Tuning a minibinder against mannonate dehydratase

The target, a bacterial mannonate dehydratase: CRSSLHVPCRGENTRSKCPFKFDHNKYSAVDDQKLRENLVYFLQAVIPVCEEVGVKMAIHPDDPPYSIFGLPRVVKNRDDLDWICRAVDSPANGITLCTGSIAEDPDNDVYAILAEFTRRKRIHFAHVRNIKLMQDKDFYECAHPSEYGSLDMYKVMQALYDNGFDGYIRPDHGRFIWGETGRPGYGLFDRALGVTYLKGLWEALSKR

The starting binder, a 78-residue minibinder: DDDDKDEKTLTFRYKDGTWNIKLDGKLKAEIPLDVKLEFEVVSDDDVDVEYDEDDDDMTLTVTVNGGELVLVLYFYFR

Predicted starting complex, target first:
């Protein structure tokens, strides 16, 4: 068993842009198929270089994992993840499984997806966060414990643990609590509570 | 000299609709692809990360010295 839960590591300052910063006016001509072709084209060129260096690429799901404003979406569900993994069949070509992003579409079985791609050794990083699903695909972010949201966080951690997960885990998001200010969605105190909760679940699983 | 042989520098550069991927200064891939990408660097170890962005141009340089590294990729249409 890896002692594999990690607080977000060095390098977060290299994050270049939020998904919501791109220019909406330039979407109208590109469809899902072209975006898929572009993705494979990029990965085919880059993954061999990643292999040479010993670096793992880990694609993050679309958030949300369905079209908004007519935007093409190609990393939405189990079938998309499987296709990406097969398109460049290398251990260096893997997945950042964000439980929040995947769960935003209730048609996704997040527990099954976690189990499958963990068994396949293709999840290199897990963003383990909880969300609360509302009506008509509305949702909001919530604290990590299962009671706050729609995800059974025990089943999330169980899917990782039971299938031999050996990658990185991050609580990913946190609310502003205790008077905290800063980047919305990235409250330090709530993330610290989240990581402690997740570590507790992992310990419980290891003692079964 | 021998110390430098364990160190590897990977560079992702986007400029004018083209991605250039370099390893230790050597061009490994030139990808004419106008696709917006975002990266996040994840490692247990100390890694040197340099990031520069100006308008639509960007350069990400990661220097790895024997450590484990994961690059989180956000792939979006521009």

The site combines a greasy helix face (the target's Phe42, Val46, Val49 and Val53) with an exposed strand edge running from Lys56 toward His60. The binder's strand around residues 69 to 73 pairs with that edge through backbone hydrogen bonds, while its other strands cover the helix. The target's Glu52, Tyr168 and Arg170 offer polar partners nearby.

Every structure and binding outcome here is a prediction, with no measurement behind it. Each step mutates the current lead, which is the starting binder until something beats it.

1. Which is predicted to bind more strongly, K28R/D46P or the current lead? Neither; they look equivalent, so the lead stays. Like the lysine before it, the binder's Arg28 lies against the target's Val49 and forms a salt bridge with Glu52, as suits another long, positive side chain. Binder position 46 has no steady contact either way.

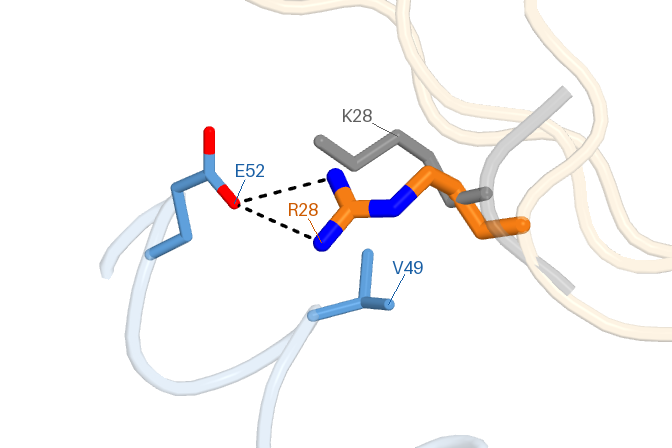
K28R beside the target's Val49 and Glu52, with the old side chain gray, the new one orange and target residues blue. Each close-up shows one of several predicted models, with close polar atoms joined by dashes; the text counts only contacts that most of the models share.

2. Is the predicted effect of E38P/L73A enhancing, neutral or detrimental? Detrimental, and both mutations are set aside. The binder's Ala73 keeps its backbone hydrogen bonds to the target's Ala58 and His60 but loses leucine's packing against Met57 and Ile59. Binder position 38 hardly meets the target, though proline removes a backbone NH and may distort that strand. The pose shifts, and either mutation could be responsible.

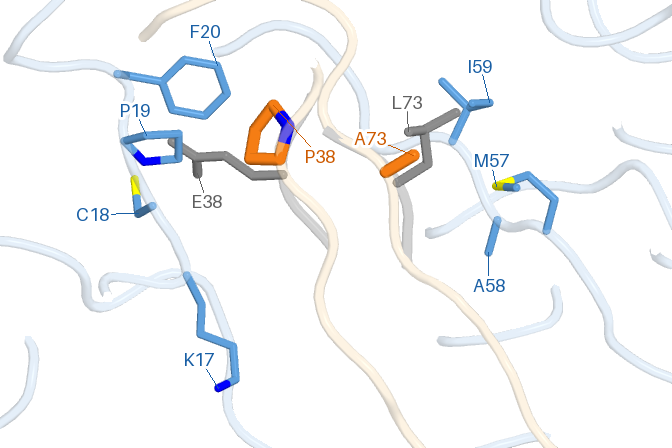
L73A and E38P with the target's Lys17 to Phe20 and Met57 to Ile59.

3. Would dropping L33I/E68R/Y74R mean missing a better binder? Yes, it is predicted to bind better and becomes the current lead. The binder's Glu68 only grazed the target, whereas Arg68 hydrogen-bonds to the Asp166 backbone and to Tyr168, also resting against that tyrosine. Arg74 keeps the old contact with the target's His60 and adds a hydrogen bond. Ile33 inherits leucine's target partners, Asn38, Tyr41 and Phe42. Arginine's reach and hydrogen-bond donors plausibly help, but the pose moves and no mutation is tested alone.

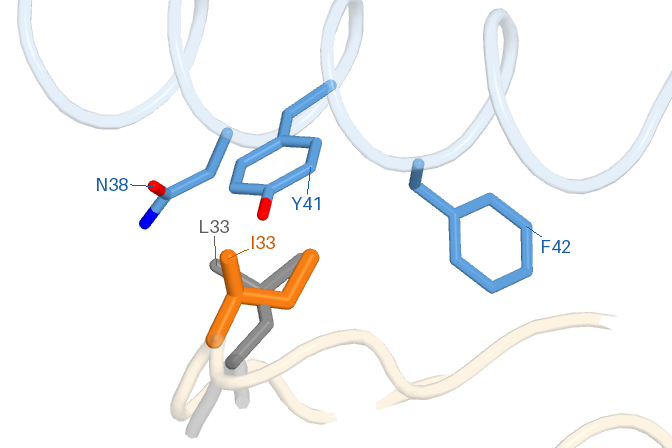
L33I against the target's Asn38, Tyr41 and Phe42.

4. Does K28R/L69T/L73A send predicted binding up, down or flat? Flat, leaving the lead unchanged. The binder's Arg28 holds the target's Glu52 but slips off Val49, and Thr69 keeps leucine's contacts with Val55 and the Lys56 backbone. Ala73 gives up the target's Phe42, Met57 and Ile59, yet the binder's Phe75 now reaches Ile59, perhaps compensating. Alanine at 73 therefore does not always carry a net cost.

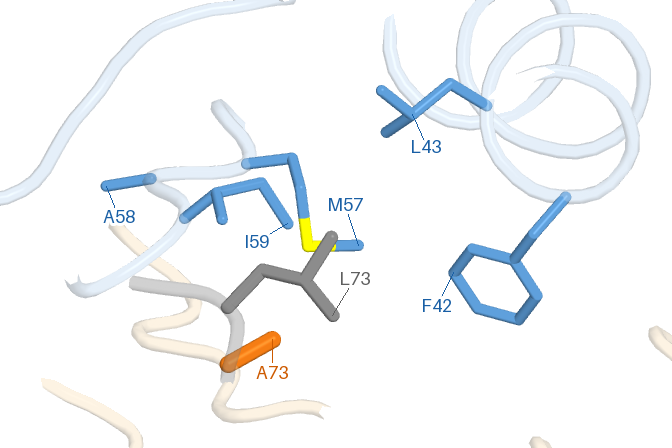
L73A among the target's Phe42, Leu43, Met57, Ala58 and Ile59.

5. Does K8M/E40S raise, lower or preserve predicted binding? It lowers it, so the lead stands. The binder's Met8 touches the target's Val53 just as lysine did. Ser40, short and uncharged, loses glutamate's salt bridge to the target's Arg170. That missing charge pair is the likelier cause, although the two mutations are not separated.

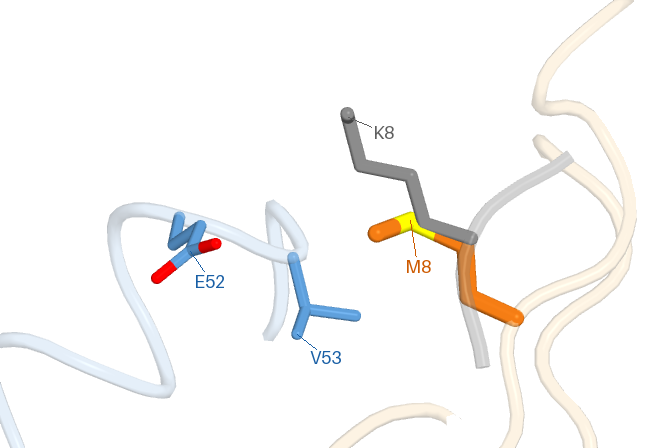
K8M next to the target's Glu52 and Val53.

6. How does A29S/L69E rank against the current lead? The two appear to bind equally well in the prediction, and the lead is kept. Binder position 29 only brushes the target's Ala45, as alanine or serine. Glu69 stops packing against the target's Val55 but retains the backbone bond to Lys56. The binder's Val64 picks up Val55, which may explain why a charge can replace leucine here.

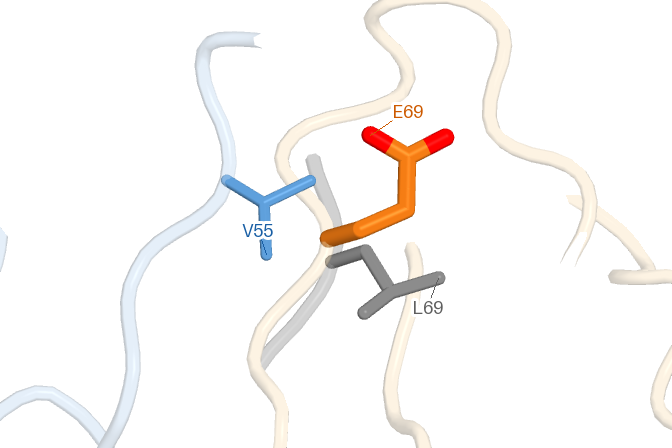
L69E near the target's Val55, with the old binder laid onto the new pose.

7. Is L69T/L73M expected to be enhancing, neutral or detrimental? Enhancing, and both mutations join the current lead. The binder's Met73 meets the same target residues as leucine did, Phe42, Met57 and Ile59, with strand pairing intact. Thr69 keeps its contacts, and the binder's Val64 gains the target's Val55. Flexible methionine may fit this hydrophobic pocket more comfortably, and threonine suits a strand, but the contacts alone do not explain the gain.

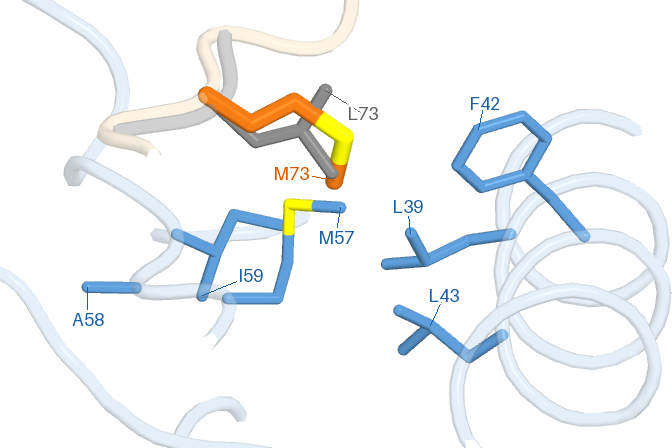
L73M with the target's Leu39, Phe42, Leu43 and Met57 to Ile59.

8. Would skipping I21L/L37I/D45A pass up a stronger binder? No, predicted binding is about the same, and the lead remains. The binder's Leu21 still covers the target's Val46 and Val49, and Ile37 still meets Phe42, so these greasy spots seem to accept either isomer. Binder position 45 stays clear of the target. Extra packing along the helix may offset the hydrogen bonds to Tyr168 lost by the binder's Asp44 and Arg68.

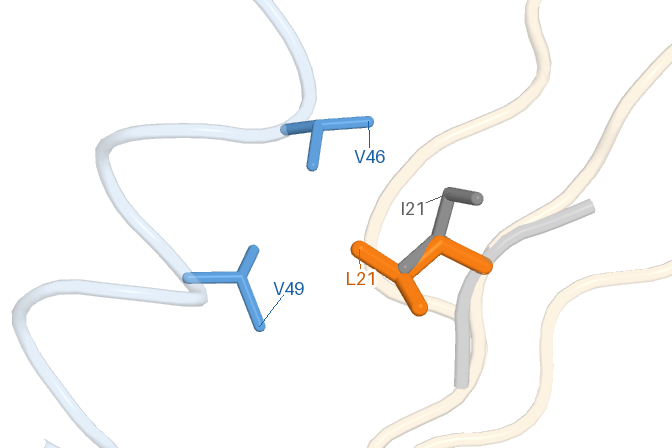
I21L over the target's Val46 and Val49.

9. Up, down or flat: where does I21L/D54T take modelled binding? Flat, so neither mutation is adopted. The binder's Leu21 again takes over isoleucine's place on the target's Val46 and Val49, and the binder's Leu10 again reaches Val53, with no evident benefit. Binder position 54 lacks a lasting contact as either aspartate or threonine.

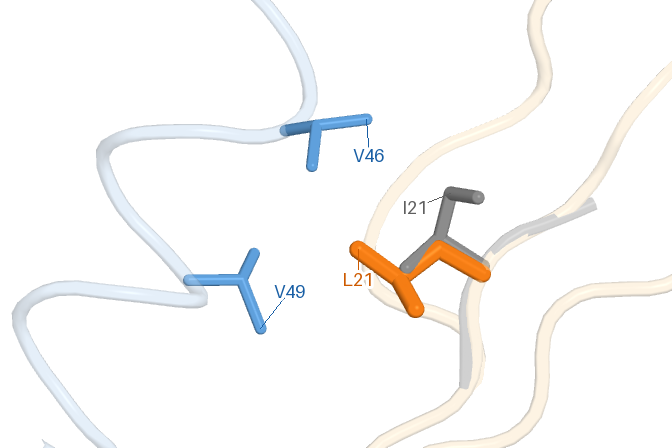
I21L with the target's Val46 and Val49.

10. Is I31V/S43I/V72A predicted to raise, lower or preserve binding? It lowers it sharply and is discarded. The binder's Val31 keeps the target's Tyr41 and Phe42 but no longer reaches Ala45. Ala72 keeps Thr96 and Phe125 on the target but loses His60, while binder position 43 merely skims Tyr168 before and after. The binder's Phe39 also lets go of Met57, and Arg68 loses a hydrogen bond to Tyr168. Trimming two hydrophobic side chains together probably loosens the fit, though no single mutation can be blamed.

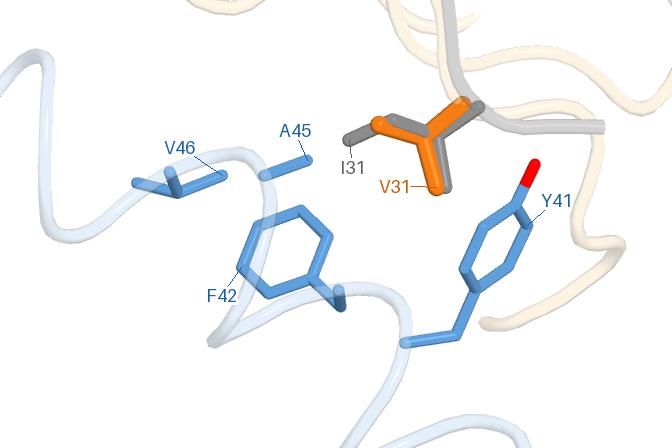
I31V against the target's Tyr41, Phe42, Ala45 and Val46.

11. Between E7R/K28R and the current lead, which should bind more strongly? Neither; the prediction puts them level, and the lead carries on. Reversing the charge at binder position 7, in a loop, creates no steady contact. Arg28 preserves the salt bridge to the target's Glu52 while losing Val49, again offering no apparent advantage over lysine.

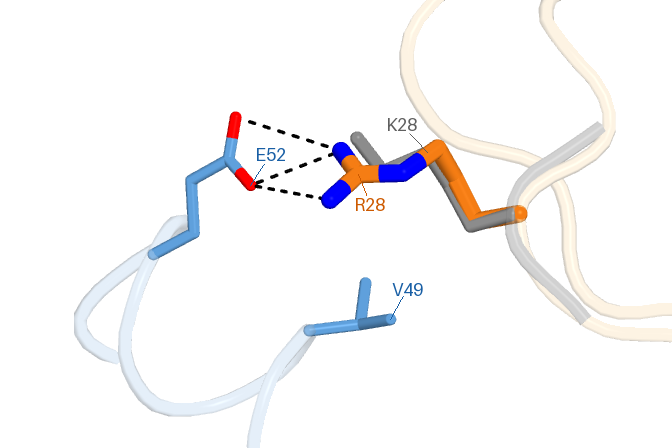
K28R alongside the target's Val49 and Glu52.

12. Does I21L/K28R/D52E come out as enhancing, neutral or detrimental? Neutral for predicted binding, so nothing is carried forward. The binder's Leu21 keeps the target's Val46 and Val49, and Arg28 keeps Val49 and the Glu52 salt bridge. The binder's own residue 52 stays off the interface. Each swap conserves the side chain's chemistry, which fits the unchanged outcome.

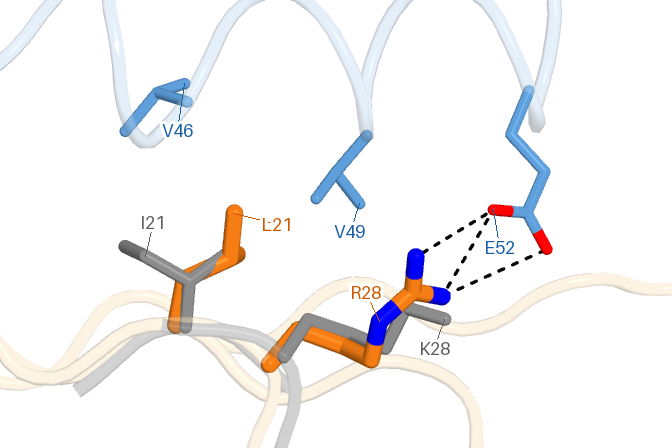
I21L and K28R with the target's Val46, Val49 and Glu52.

13. Would leaving out D1G/E40D cost us a better binder? No, it is expected to bind about as well, and the lead holds. The binder's first residue makes no stable contact in either form. Asp40, although shorter than glutamate, still forms the salt bridge with the target's Arg170. Together with step 5, this suggests that negative charge matters more here than length.

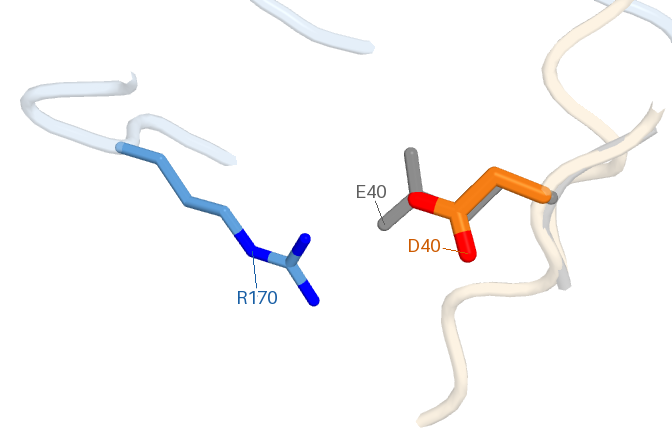
E40D beside the target's Arg170.

14. With F12Y/A29P, is predicted binding up, down or flat? Down, and by a lot; the lead is unchanged. The binder's Tyr12 keeps the target's Val46 and Met57 but loses Phe42, and it brings a hydroxyl into greasy surroundings. Pro29 loses alanine's faint touch on the target's Ala45 and may disrupt the binder's strand, where serine was tolerated. The pose shifts and the binder's Ile33 also leaves Phe42. Either mutation, or both, could be at fault.

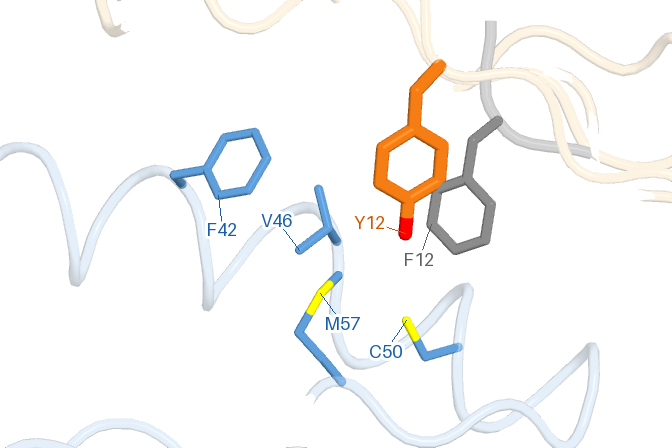
F12Y among the target's Phe42, Val46, Cys50 and Met57.

15. Does L37I/M73A raise, lower or preserve computed affinity? It preserves it, and the lead stays as it is. The binder's Ile37 keeps the target's Phe42. Ala73 retains Met57 and its backbone bonds but loses Phe42 and Ile59, and the binder's Phe75 moves onto Ile59 as in step 4. This cautions against crediting methionine alone for step 7: strand pairing may matter more here than the side chain.

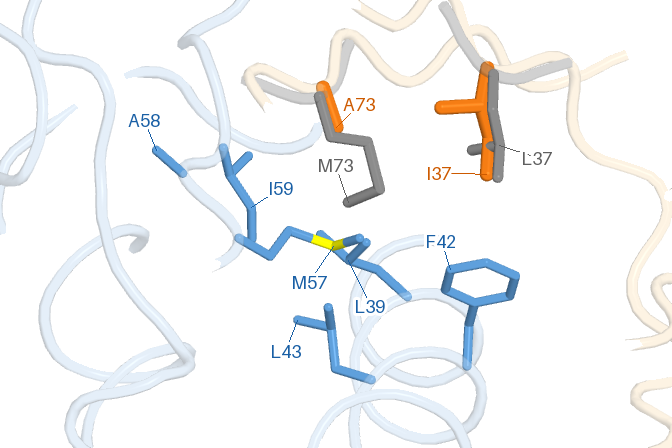
M73A and L37I with the target's Leu39, Phe42, Leu43 and Met57 to Ile59.

16. Which ranks higher for predicted binding, F12L/R68Y/F75Y or the current lead? Neither, so the lead is retained despite a shifted pose. The binder's Tyr68 trades arginine's hydrogen bond to the target's Asp166 for one to His124, and packs against Arg2, Lys56, Gly167 and Tyr168. Tyr75 gives up the target's Asn38 and Phe42 but hydrogen-bonds to the Leu35 backbone. Leu12 leaves Phe42 and only grazes Val46 and Met57. Gains and losses may cancel, and losing Phe42 from binder position 12 seems insufficient to explain step 14.

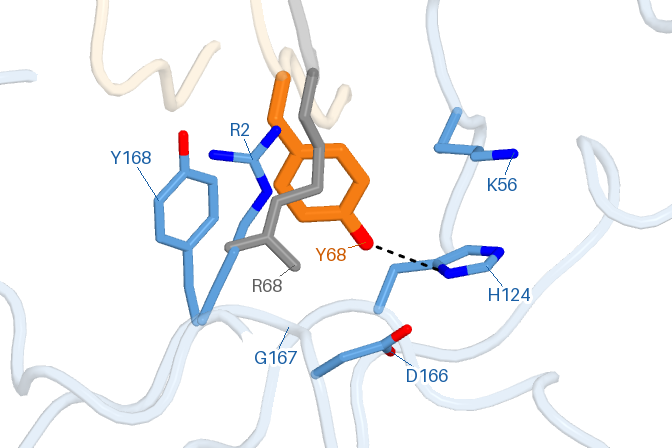
R68Y with the target's Arg2, Lys56, His124 and Asp166 to Tyr168.

17. Would you class I21V/P32V/R74T as enhancing, neutral or detrimental? Detrimental in the prediction, and it is not kept. The binder's smaller Val21 holds the target's Val49 but loses Val46, and Val32 scarcely reaches Tyr41, where proline rested. Thr74 still touches the target's His60, without arginine's hydrogen bond. The pose shifts, with the binder's Ile33 leaving Tyr41 and Phe42. All three mutations give something up, so they may share the cost.

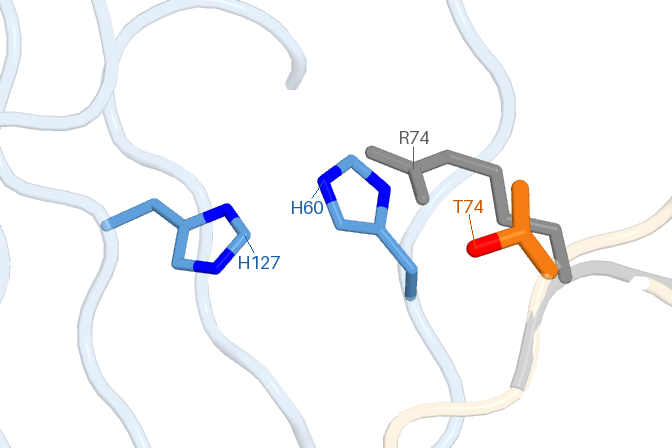
R74T near the target's His60 and His127.

The best design is the lead from step 7, carrying L33I/E68R/L69T/L73M/Y74R. It is predicted to bind better than the start, with a confidently modelled interface.

Its sequence: DDDDKDEKTLTFRYKDGTWNIKLDGKLKAEIPIDVKLEFEVVSDDDVDVEYDEDDDDMTLTVTVNGGRTVLVMRFYFR

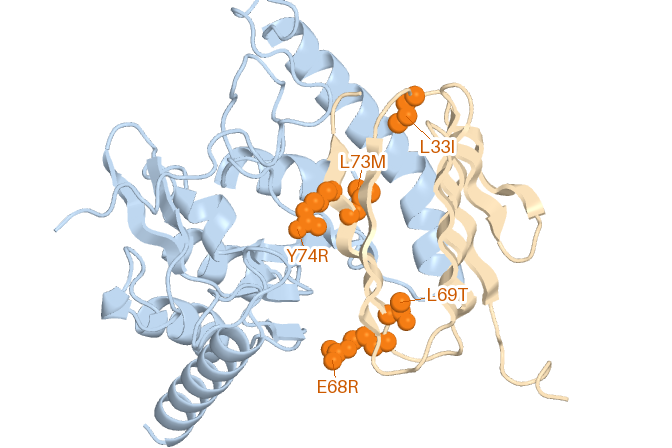
The final complex, with the target pale blue, the binder pale orange and side chains that differ from the start as orange spheres.

So what does this target want? The predictions favor a binder strand whose positions 69, 71 and 73 pair with the backbone of the target's Lys56, Ala58 and His60. Side chains at 69 and 73 have some latitude, with threonine and methionine in the best design. They also favor hydrophobic cover over the target's helix and Met57, from binder positions 12, 21, 31, 33, 37 and 75. Leucine and isoleucine look interchangeable at 21 and 37.

Among polar contacts, the predictions favor an acid at binder position 40 for the target's Arg170, and a long hydrogen-bonding side chain at 74 for His60. At 68, arginine or tyrosine can engage the target's Tyr168, and lysine or arginine at 28 serves Glu52. Variants that put proline into a strand, removed the acid at 40, added a hydroxyl at 12, or trimmed 21, 31, 72 or 74 all fared worse. Each carried more than one mutation, so these are changes to be wary of, with their individual costs still unknown.